Q: What chemical problem does this site pose?

A: The target, an HPr family phosphocarrier protein from Bacillaceae, offers a sheet face where methionines and a tyrosine lie among glutamates and an arginine. An antibody Fv has to cover greasy side chains while accommodating the charges beside them. Every structure and outcome here is a computed prediction, with no binding measurements behind it.

Q: The target sequence is: MILERFTVTDKMGIHARPATKLVQTANKFTSNIYLGFGETQVNMKSITGIMTLGIAEGMNIEVMTEGEDEREAFQTLCELIEKECIGISSKAIS

The starting Fv is: VH: EVQLQQSGPELVKPGASVKVSCKASGYTSNLLFTYWVKQNHGESLEWIAYISLENGKAFYNQKFQGKATVTLDKSSSTAFMHLNSLTSEDSAVYYCARIGFSKEFWGQGTLVTVSA VL: QAVVTQESALTTSPGETVTLTCRSSTGAVTSRYFVNWVQEKPDHLFSGLIGVTDRRLPGVPARFSGSLTGDKAVLTITGAQTEDEAIYFCALHYSRNMVFGGGTKLTVL

In silico complex, binder last:
């Protein structure tokens, strides 16, 4: 399993458009993929799971990949999050 | 609050098998995996395997490949570890732990003693 | 195979700040590791302290904190208490490998 932390930078948070891109990308992989927020985590392959969290700009999230293709899933999701301006990695901030 | 109750101590002969159970009780939301850990005589800890609570898929430490088999019964909230072909090197205390991003719970341990 | 190294023993006094370290033989401990700190008290009582490097678990006293410093994971006890006398393990999980440190025995006078 591989973890990364992000700060959300999308001004509308993780609304339907970024949530759809995350779900579509996550579903390309066989690994389990989780979105962590506060004390909660959800399956990133579920649009309903993501949308119910109400994640806003400036909030901190975790992305975790676990499985046979976890490395490829991790790299692809991190690139998507940055390219689509969904969030900035905590490594880039610290 | 989650509590993990493990099965009782096992005293067995070389070549036998044991099955250790780990039952979760209480509210189990926001947990992702069950881990199995061996504590050796020198107090060192060794990871054996973990099993995903999402899909029941297990991953093993290569050292325990073929030695250990882990399974999950979702209906009873019980995880199992089966150890086969036991030798004196397998004598240890075995733990289960359930882990999520913000939660971690440990069982009380199960003593396995392999004696000729 | 990675070796995870901790101090074998540390001694402190009530009210002091003590720092426990956790190093990997394969390189720096980064934010991509799942870093957990676990306390073992007498009679094989294991309790999680810190998850995900710096996240204090529910019910854990505020004097416990986790961080990454340089190339290592760190557990800090700010204002140690006599009840903190225990063995402290770090666990590093990256990819499909989870490795425990050897444990640090903390003595509080």

How are residues named?

A: Numbering runs sequentially along each chain, without an antibody scheme. Binder residues are labelled heavy or light, and all others are the target's.

Q: The first round changes heavy lysine 103 to arginine and light serine 31 to threonine. What happens?

A: Predicted binding is stronger, so both mutations are kept. Light Ser31 only grazes Leu3 and Glu4, whereas threonine hydrogen-bonds to Glu4, perhaps because branching steadies its hydroxyl. Heavy position 103 has no lasting contact either way, though an indirect contribution is possible.

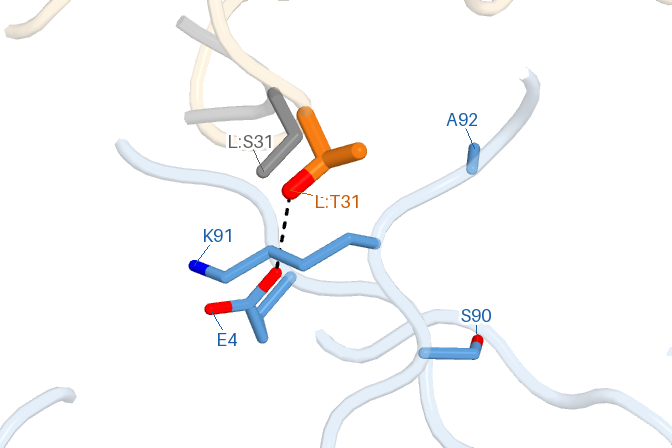
Light serine 31 to threonine near target Glu4 and Lys91, with the old side chain gray, the new one orange and target residues blue. Only one of the repeated predictions is pictured each time, with dashes for its possible hydrogen bonds; the discussion ignores those that don't recur across predictions.

Q: What about heavy leucine 32 to phenylalanine with heavy tyrosine 50 to glutamate?

A: Predicted affinity is essentially unchanged, and neither is kept. The new ring adds Met64 to the leucine's contacts with Tyr34 and Gln41. The glutamate replaces a hydrogen bond and packing against Glu66 with a like charge, so gain and loss may cancel.

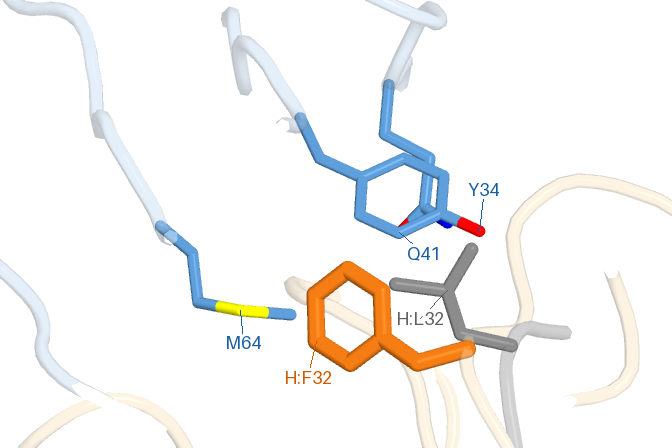
Heavy leucine 32 to phenylalanine, with target Tyr34, Gln41 and Met64.

Q: And heavy threonine 34 to valine with heavy glutamate 104 to isoleucine?

A: The modelled interaction gets stronger, and both join the best design so far. Neither position holds a steady target contact before or after, so direct contacts do not explain this. Elsewhere, light Ser95 gains a hydrogen bond to Arg71.

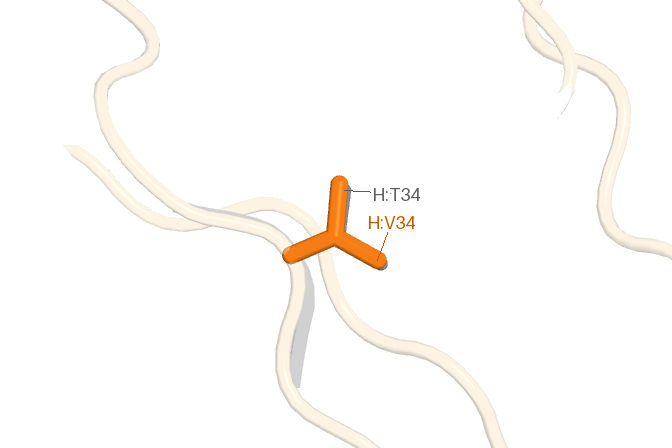
Heavy threonine 34 to valine, with no target residue near enough to draw.

Q: Suppose light tyrosine 33 goes to phenylalanine and light phenylalanine 34 to tyrosine?

A: Predicted binding holds level, so the swap is dropped. Either ring at light 33 just brushes Leu3. Light Tyr34 keeps the phenylalanine's contact with Met1 but loses Met64.

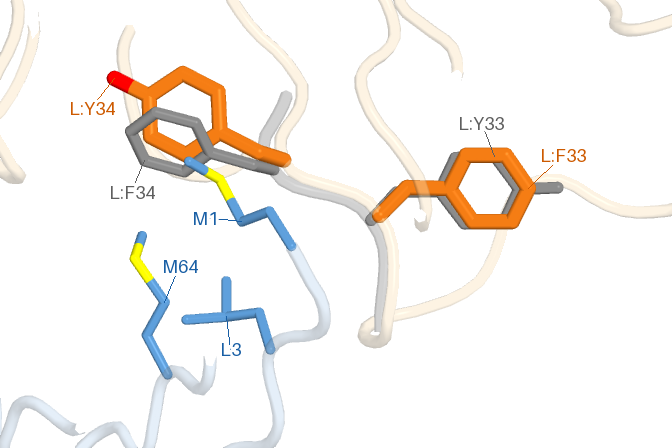
Light tyrosine 33 to phenylalanine and phenylalanine 34 to tyrosine, with target Met1, Leu3 and Met64.

Q: How do light valine 52 to glutamine and light arginine 55 to serine fare?

A: This variant is predicted to bind far more weakly and is set aside. The glutamine preserves a backbone hydrogen bond to Arg5 and adds packing against Leu3. Serine, however, gives up the arginine's salt bridge to Glu62 and hydrogen bond to the Gly38 backbone. That probably outweighs removing a positive charge near Arg5.

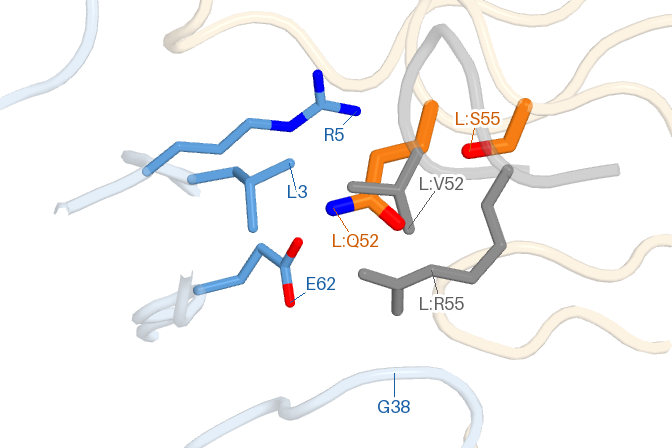
Light valine 52 to glutamine and arginine 55 to serine, with target Leu3, Arg5, Gly38 and Glu62.

Q: What follows from heavy phenylalanine 101 to asparagine with light phenylalanine 34 to valine?

A: Predicted affinity is far lower, with no reliable placement of the binder, so neither stays. In the best design so far, heavy Phe101 in CDR-H3 lies against Leu3, Gly36, Gln41, Glu62 and Met64, while light Phe34 covers Met1 and Met64. Smaller side chains presumably cannot fill this central patch.

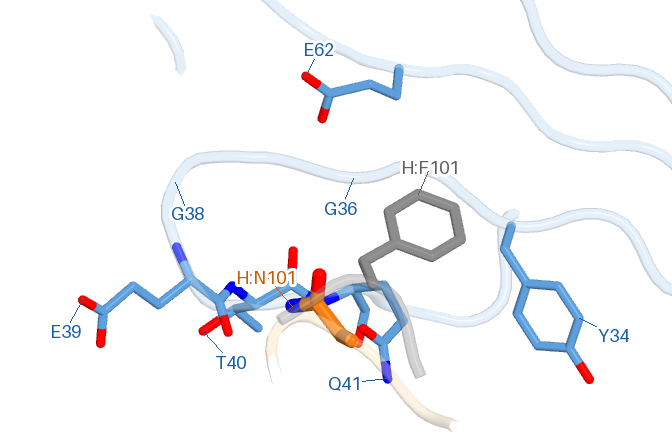
Heavy phenylalanine 101 to asparagine, laid onto the earlier design's pose, with target Tyr34, Gly36, Gln41 and Glu62.

Q: What of light arginine 32 to leucine with light arginine 55 to tyrosine?

A: The modelled interaction gets much weaker, and both arginines remain. Light Arg32 packs against Ile2 and Phe74, pairs backbones with Leu3 and forms a salt bridge to Glu4. Of these, leucine retains only Phe74. The tyrosine hydrogen-bonds to Glu62 but cannot complement its charge, so either lost salt bridge could matter.

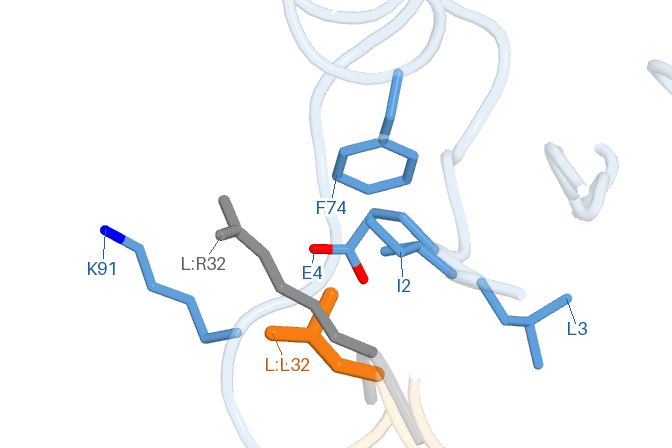
Light arginine 32 to leucine, with target Ile2, Leu3, Glu4 and Phe74.

Q: And light valine 52 to isoleucine with light aspartate 54 to leucine?

A: Predicted binding is about the same, and neither is adopted. Both the backbone hydrogen bond and the salt bridge to Arg5 give way to glancing contacts, suggesting that gripping Arg5 is optional.

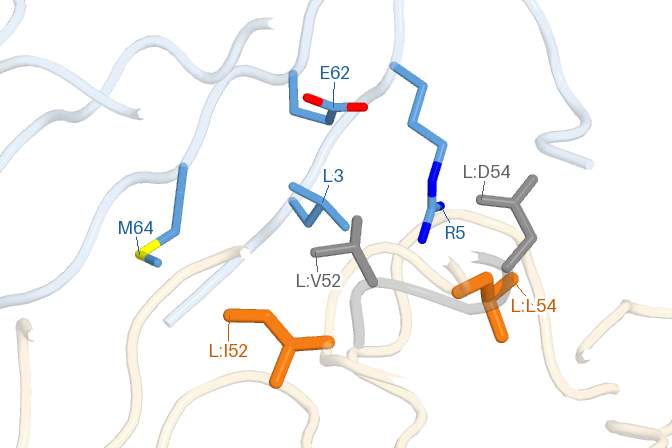
Light valine 52 to isoleucine and aspartate 54 to leucine, with target Leu3, Arg5 and Met64.

Q: How about heavy phenylalanine 59 to tyrosine with light tyrosine 33 to lysine?

A: Predicted affinity hardly moves, so the best design so far stands. The heavy ring goes from resting on Gly67 to skimming that loop, and light position 33 loses its faint touch on Leu3. Both look peripheral.

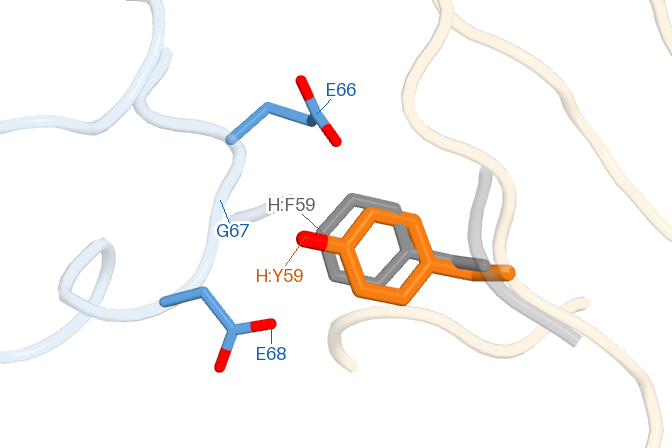
Heavy phenylalanine 59 to tyrosine, with target Glu66, Gly67 and Glu68.

Q: What comes of heavy leucine 32 to arginine and heavy glycine 100 to leucine?

A: The pair is predicted to bind much worse and is discarded. The arginine keeps Tyr34 but loses Gln41, which heavy position 100 only grazes before and after. Heavy Phe101 also loses its backbone hydrogen bond to Gln41, so replacing the flexible glycine may distort CDR-H3.

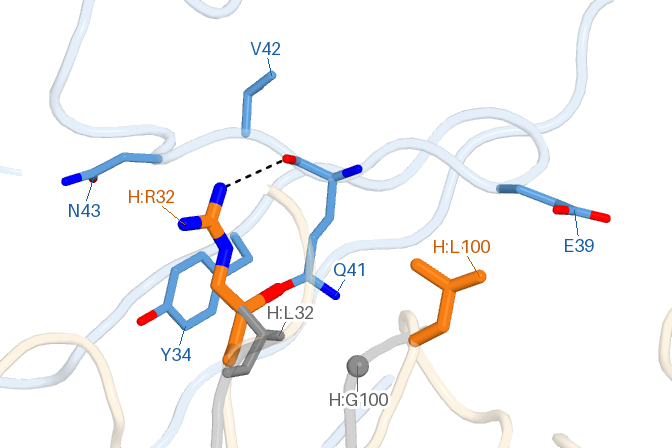
Heavy leucine 32 to arginine and glycine 100 to leucine, with target Tyr34, Glu39 and Gln41.

Q: Now take heavy asparagine 30 to phenylalanine and light phenylalanine 34 to leucine.

A: Predicted binding is much weaker, and neither is retained. Heavy position 30 keeps its backbone hydrogen bond to Gln41, while light Leu34 holds Met1 but loses Met64. Tyrosine loses Met64 too without evident cost, so the missing aromatic ring, or the heavy mutation, is a likelier cause.

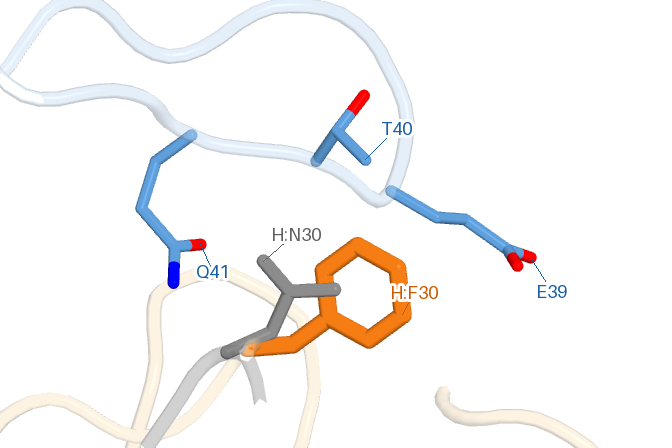
Heavy asparagine 30 to phenylalanine, with target Glu39, Thr40 and Gln41.

Q: What about heavy tyrosine 50 to asparagine with light aspartate 54 to threonine?

A: The modelled interaction stays about as strong, and neither is carried forward. Asparagine loses the tyrosine's hydrogen bond and packing with Glu66, and threonine trades the Arg5 salt bridge for contact with Ile93. Both original contacts again appear dispensable.

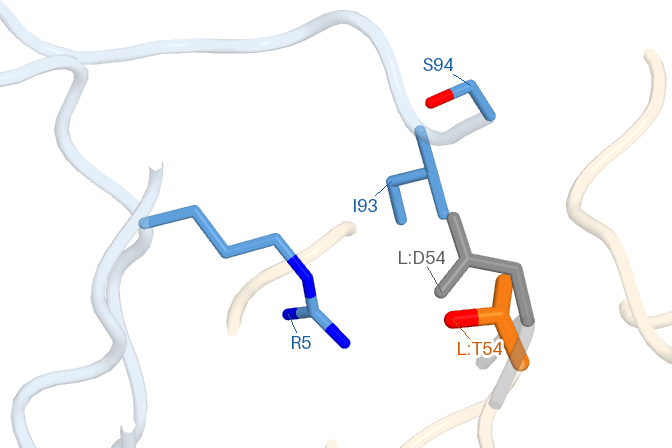
Light aspartate 54 to threonine, with target Arg5, Ile93 and Ser94.

Q: And heavy leucine 31 to arginine with light tyrosine 33 to lysine?

A: Predicted affinity is far lower and the bound arrangement is uncertain, so both are dropped. The original residues merely brush Gln41 and Leu3, which explains little. Since the same lysine is tolerated in an earlier round, suspicion falls on the arginine.

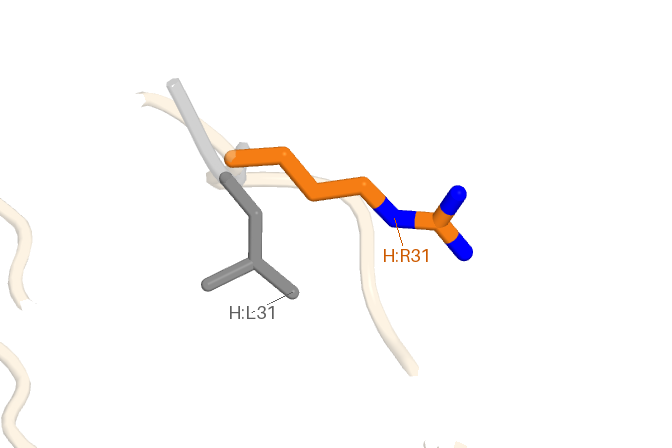
Heavy leucine 31 to arginine, with no target residue within drawing range.

Q: How do heavy serine 102 to alanine and light threonine 31 to aspartate do?

A: They are predicted to bind worse and are not kept. Alanine sits against Glu39 as serine does. The aspartate contacts Arg5 and hydrogen-bonds to Ser90 but abandons the threonine's bond to Glu4, plausibly because carboxylates repel.

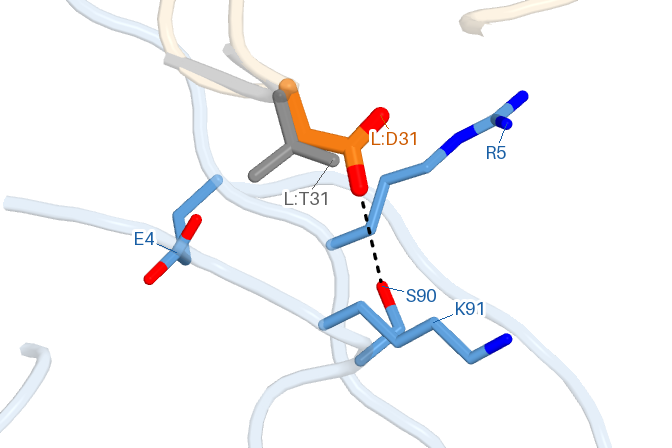
Light threonine 31 to aspartate, with target Glu4, Arg5 and Ser90.

Q: What if light serine 95 goes to aspartate and light arginine 96 to asparagine?

A: The modelled interaction gets far weaker, so the pair is rejected. Aspartate keeps the backbone bond to Met1 and turns the Arg71 hydrogen bond into a salt bridge, but sits near Glu70. Light position 96 makes only faint contacts either way. Together the mutations make CDR-L3 more negative beside an acidic patch, a likely penalty.

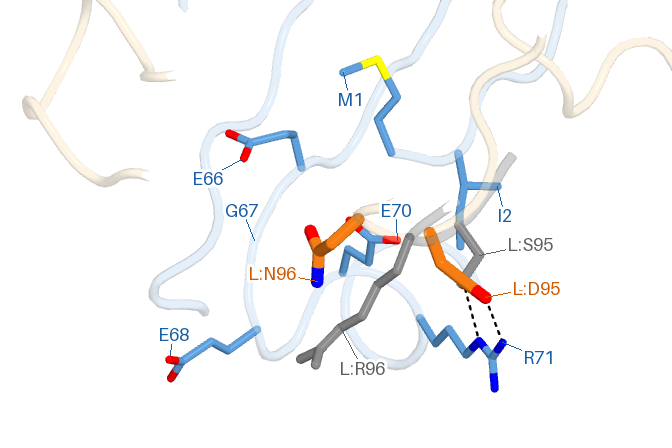
Light serine 95 to aspartate and arginine 96 to asparagine, with target Met1, Glu68, Glu70 and Arg71.

Q: And heavy leucine 31 to valine with heavy phenylalanine 33 to lysine?

A: This design is predicted to bind far worse and is left behind. Valine, like leucine, scarcely reaches Gln41. Lysine gains a salt bridge to Glu66 but surrenders the ring's packing on Met1 and Met64, apparently a poor exchange.

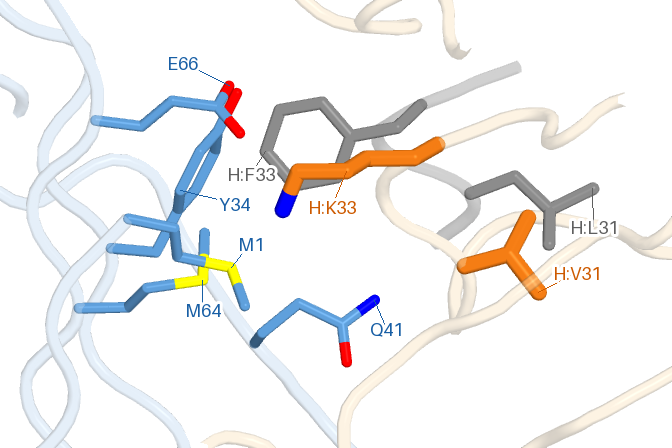
Heavy leucine 31 to valine and phenylalanine 33 to lysine, with target Met1, Gln41, Met64 and Glu66.

Q: What about heavy serine 102 to proline with light arginine 32 to lysine?

A: Predicted binding is far weaker, and neither stays. Proline still meets Glu39, though it may strain the loop. Lysine loses the arginine's hold on Ile2, Glu4 and Phe74 and only grazes Leu3, suggesting that charge alone cannot replace the broad guanidinium group.

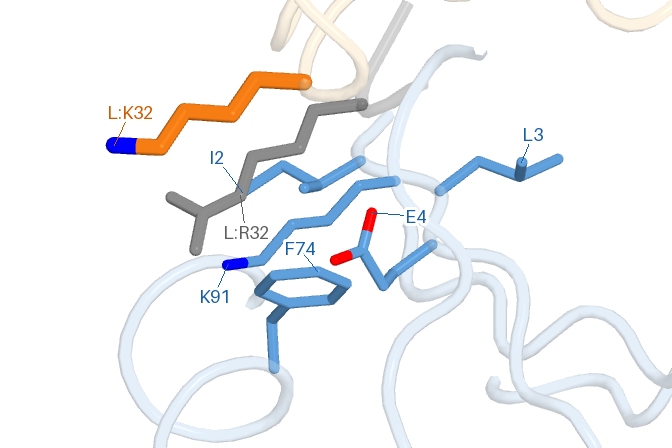
Light arginine 32 to lysine, with target Ile2, Leu3, Glu4 and Phe74.

Q: And heavy leucine 32 to aspartate with light serine 95 to threonine?

A: The variant is predicted to bind more tightly, and both are kept. Aspartate gives up the leucine's packing on Tyr34 and Gln41, but neighbouring heavy Leu31 takes over both and adds a backbone hydrogen bond to Gln41. Threonine keeps the Met1 backbone bond and exchanges the Arg71 hydrogen bond for packing against Ile2. Either change could account for the gain.

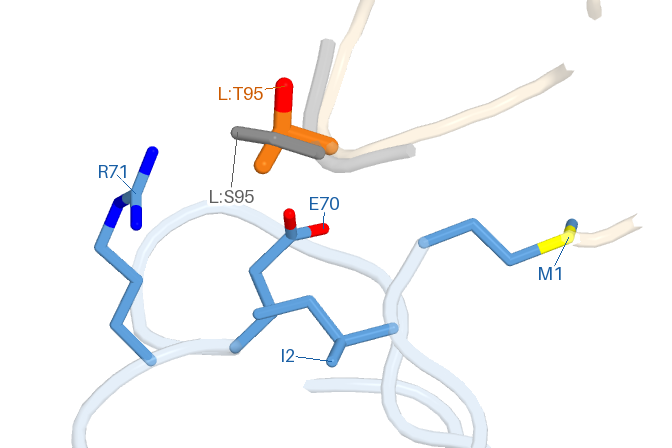
Light serine 95 to threonine, with target Met1, Ile2, Glu70 and Arg71.

Q: Which design is best overall?

A: That one, with a confidently modelled interface and far higher predicted affinity than the start. It carries heavy Asp32, Val34, Arg103 and Ile104, plus light Thr31 and Thr95.

Its sequence is: VH: EVQLQQSGPELVKPGASVKVSCKASGYTSNLDFVYWVKQNHGESLEWIAYISLENGKAFYNQKFQGKATVTLDKSSSTAFMHLNSLTSEDSAVYYCARIGFSRIFWGQGTLVTVSA VL: QAVVTQESALTTSPGETVTLTCRSSTGAVTTRYFVNWVQEKPDHLFSGLIGVTDRRLPGVPARFSGSLTGDKAVLTITGAQTEDEAIYFCALHYTRNMVFGGGTKLTVL

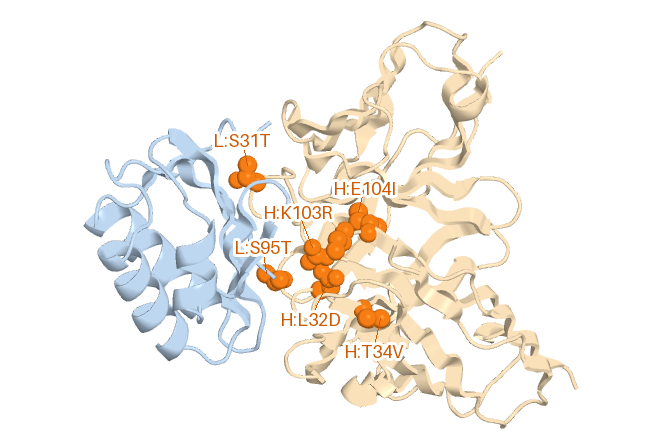
The whole final complex, with the target pale blue, the binder pale orange and side chains that differ from the start as orange spheres.

Q: What does this target want from a binder?

A: Mutations come in pairs, so individual roles are inferred. The predictions favor aromatic rings at heavy 33, heavy 101 and light 34, over the patch around Met1 and Met64. They favor arginines at light 32 and 55 facing Glu4 and Glu62, threonines at light 31 and 95 against Glu4 and Ile2, and heavy Leu31 on Tyr34 and Gln41. Heavy 50 and light 33 and 54 appear more forgiving.

They disfavor shrinking or charging the central rings, replacing either arginine, and adding negative charge beside Glu4 or Glu70. Arginine at heavy 31 or 32, bulk at heavy 100 and proline at heavy 102 also look risky.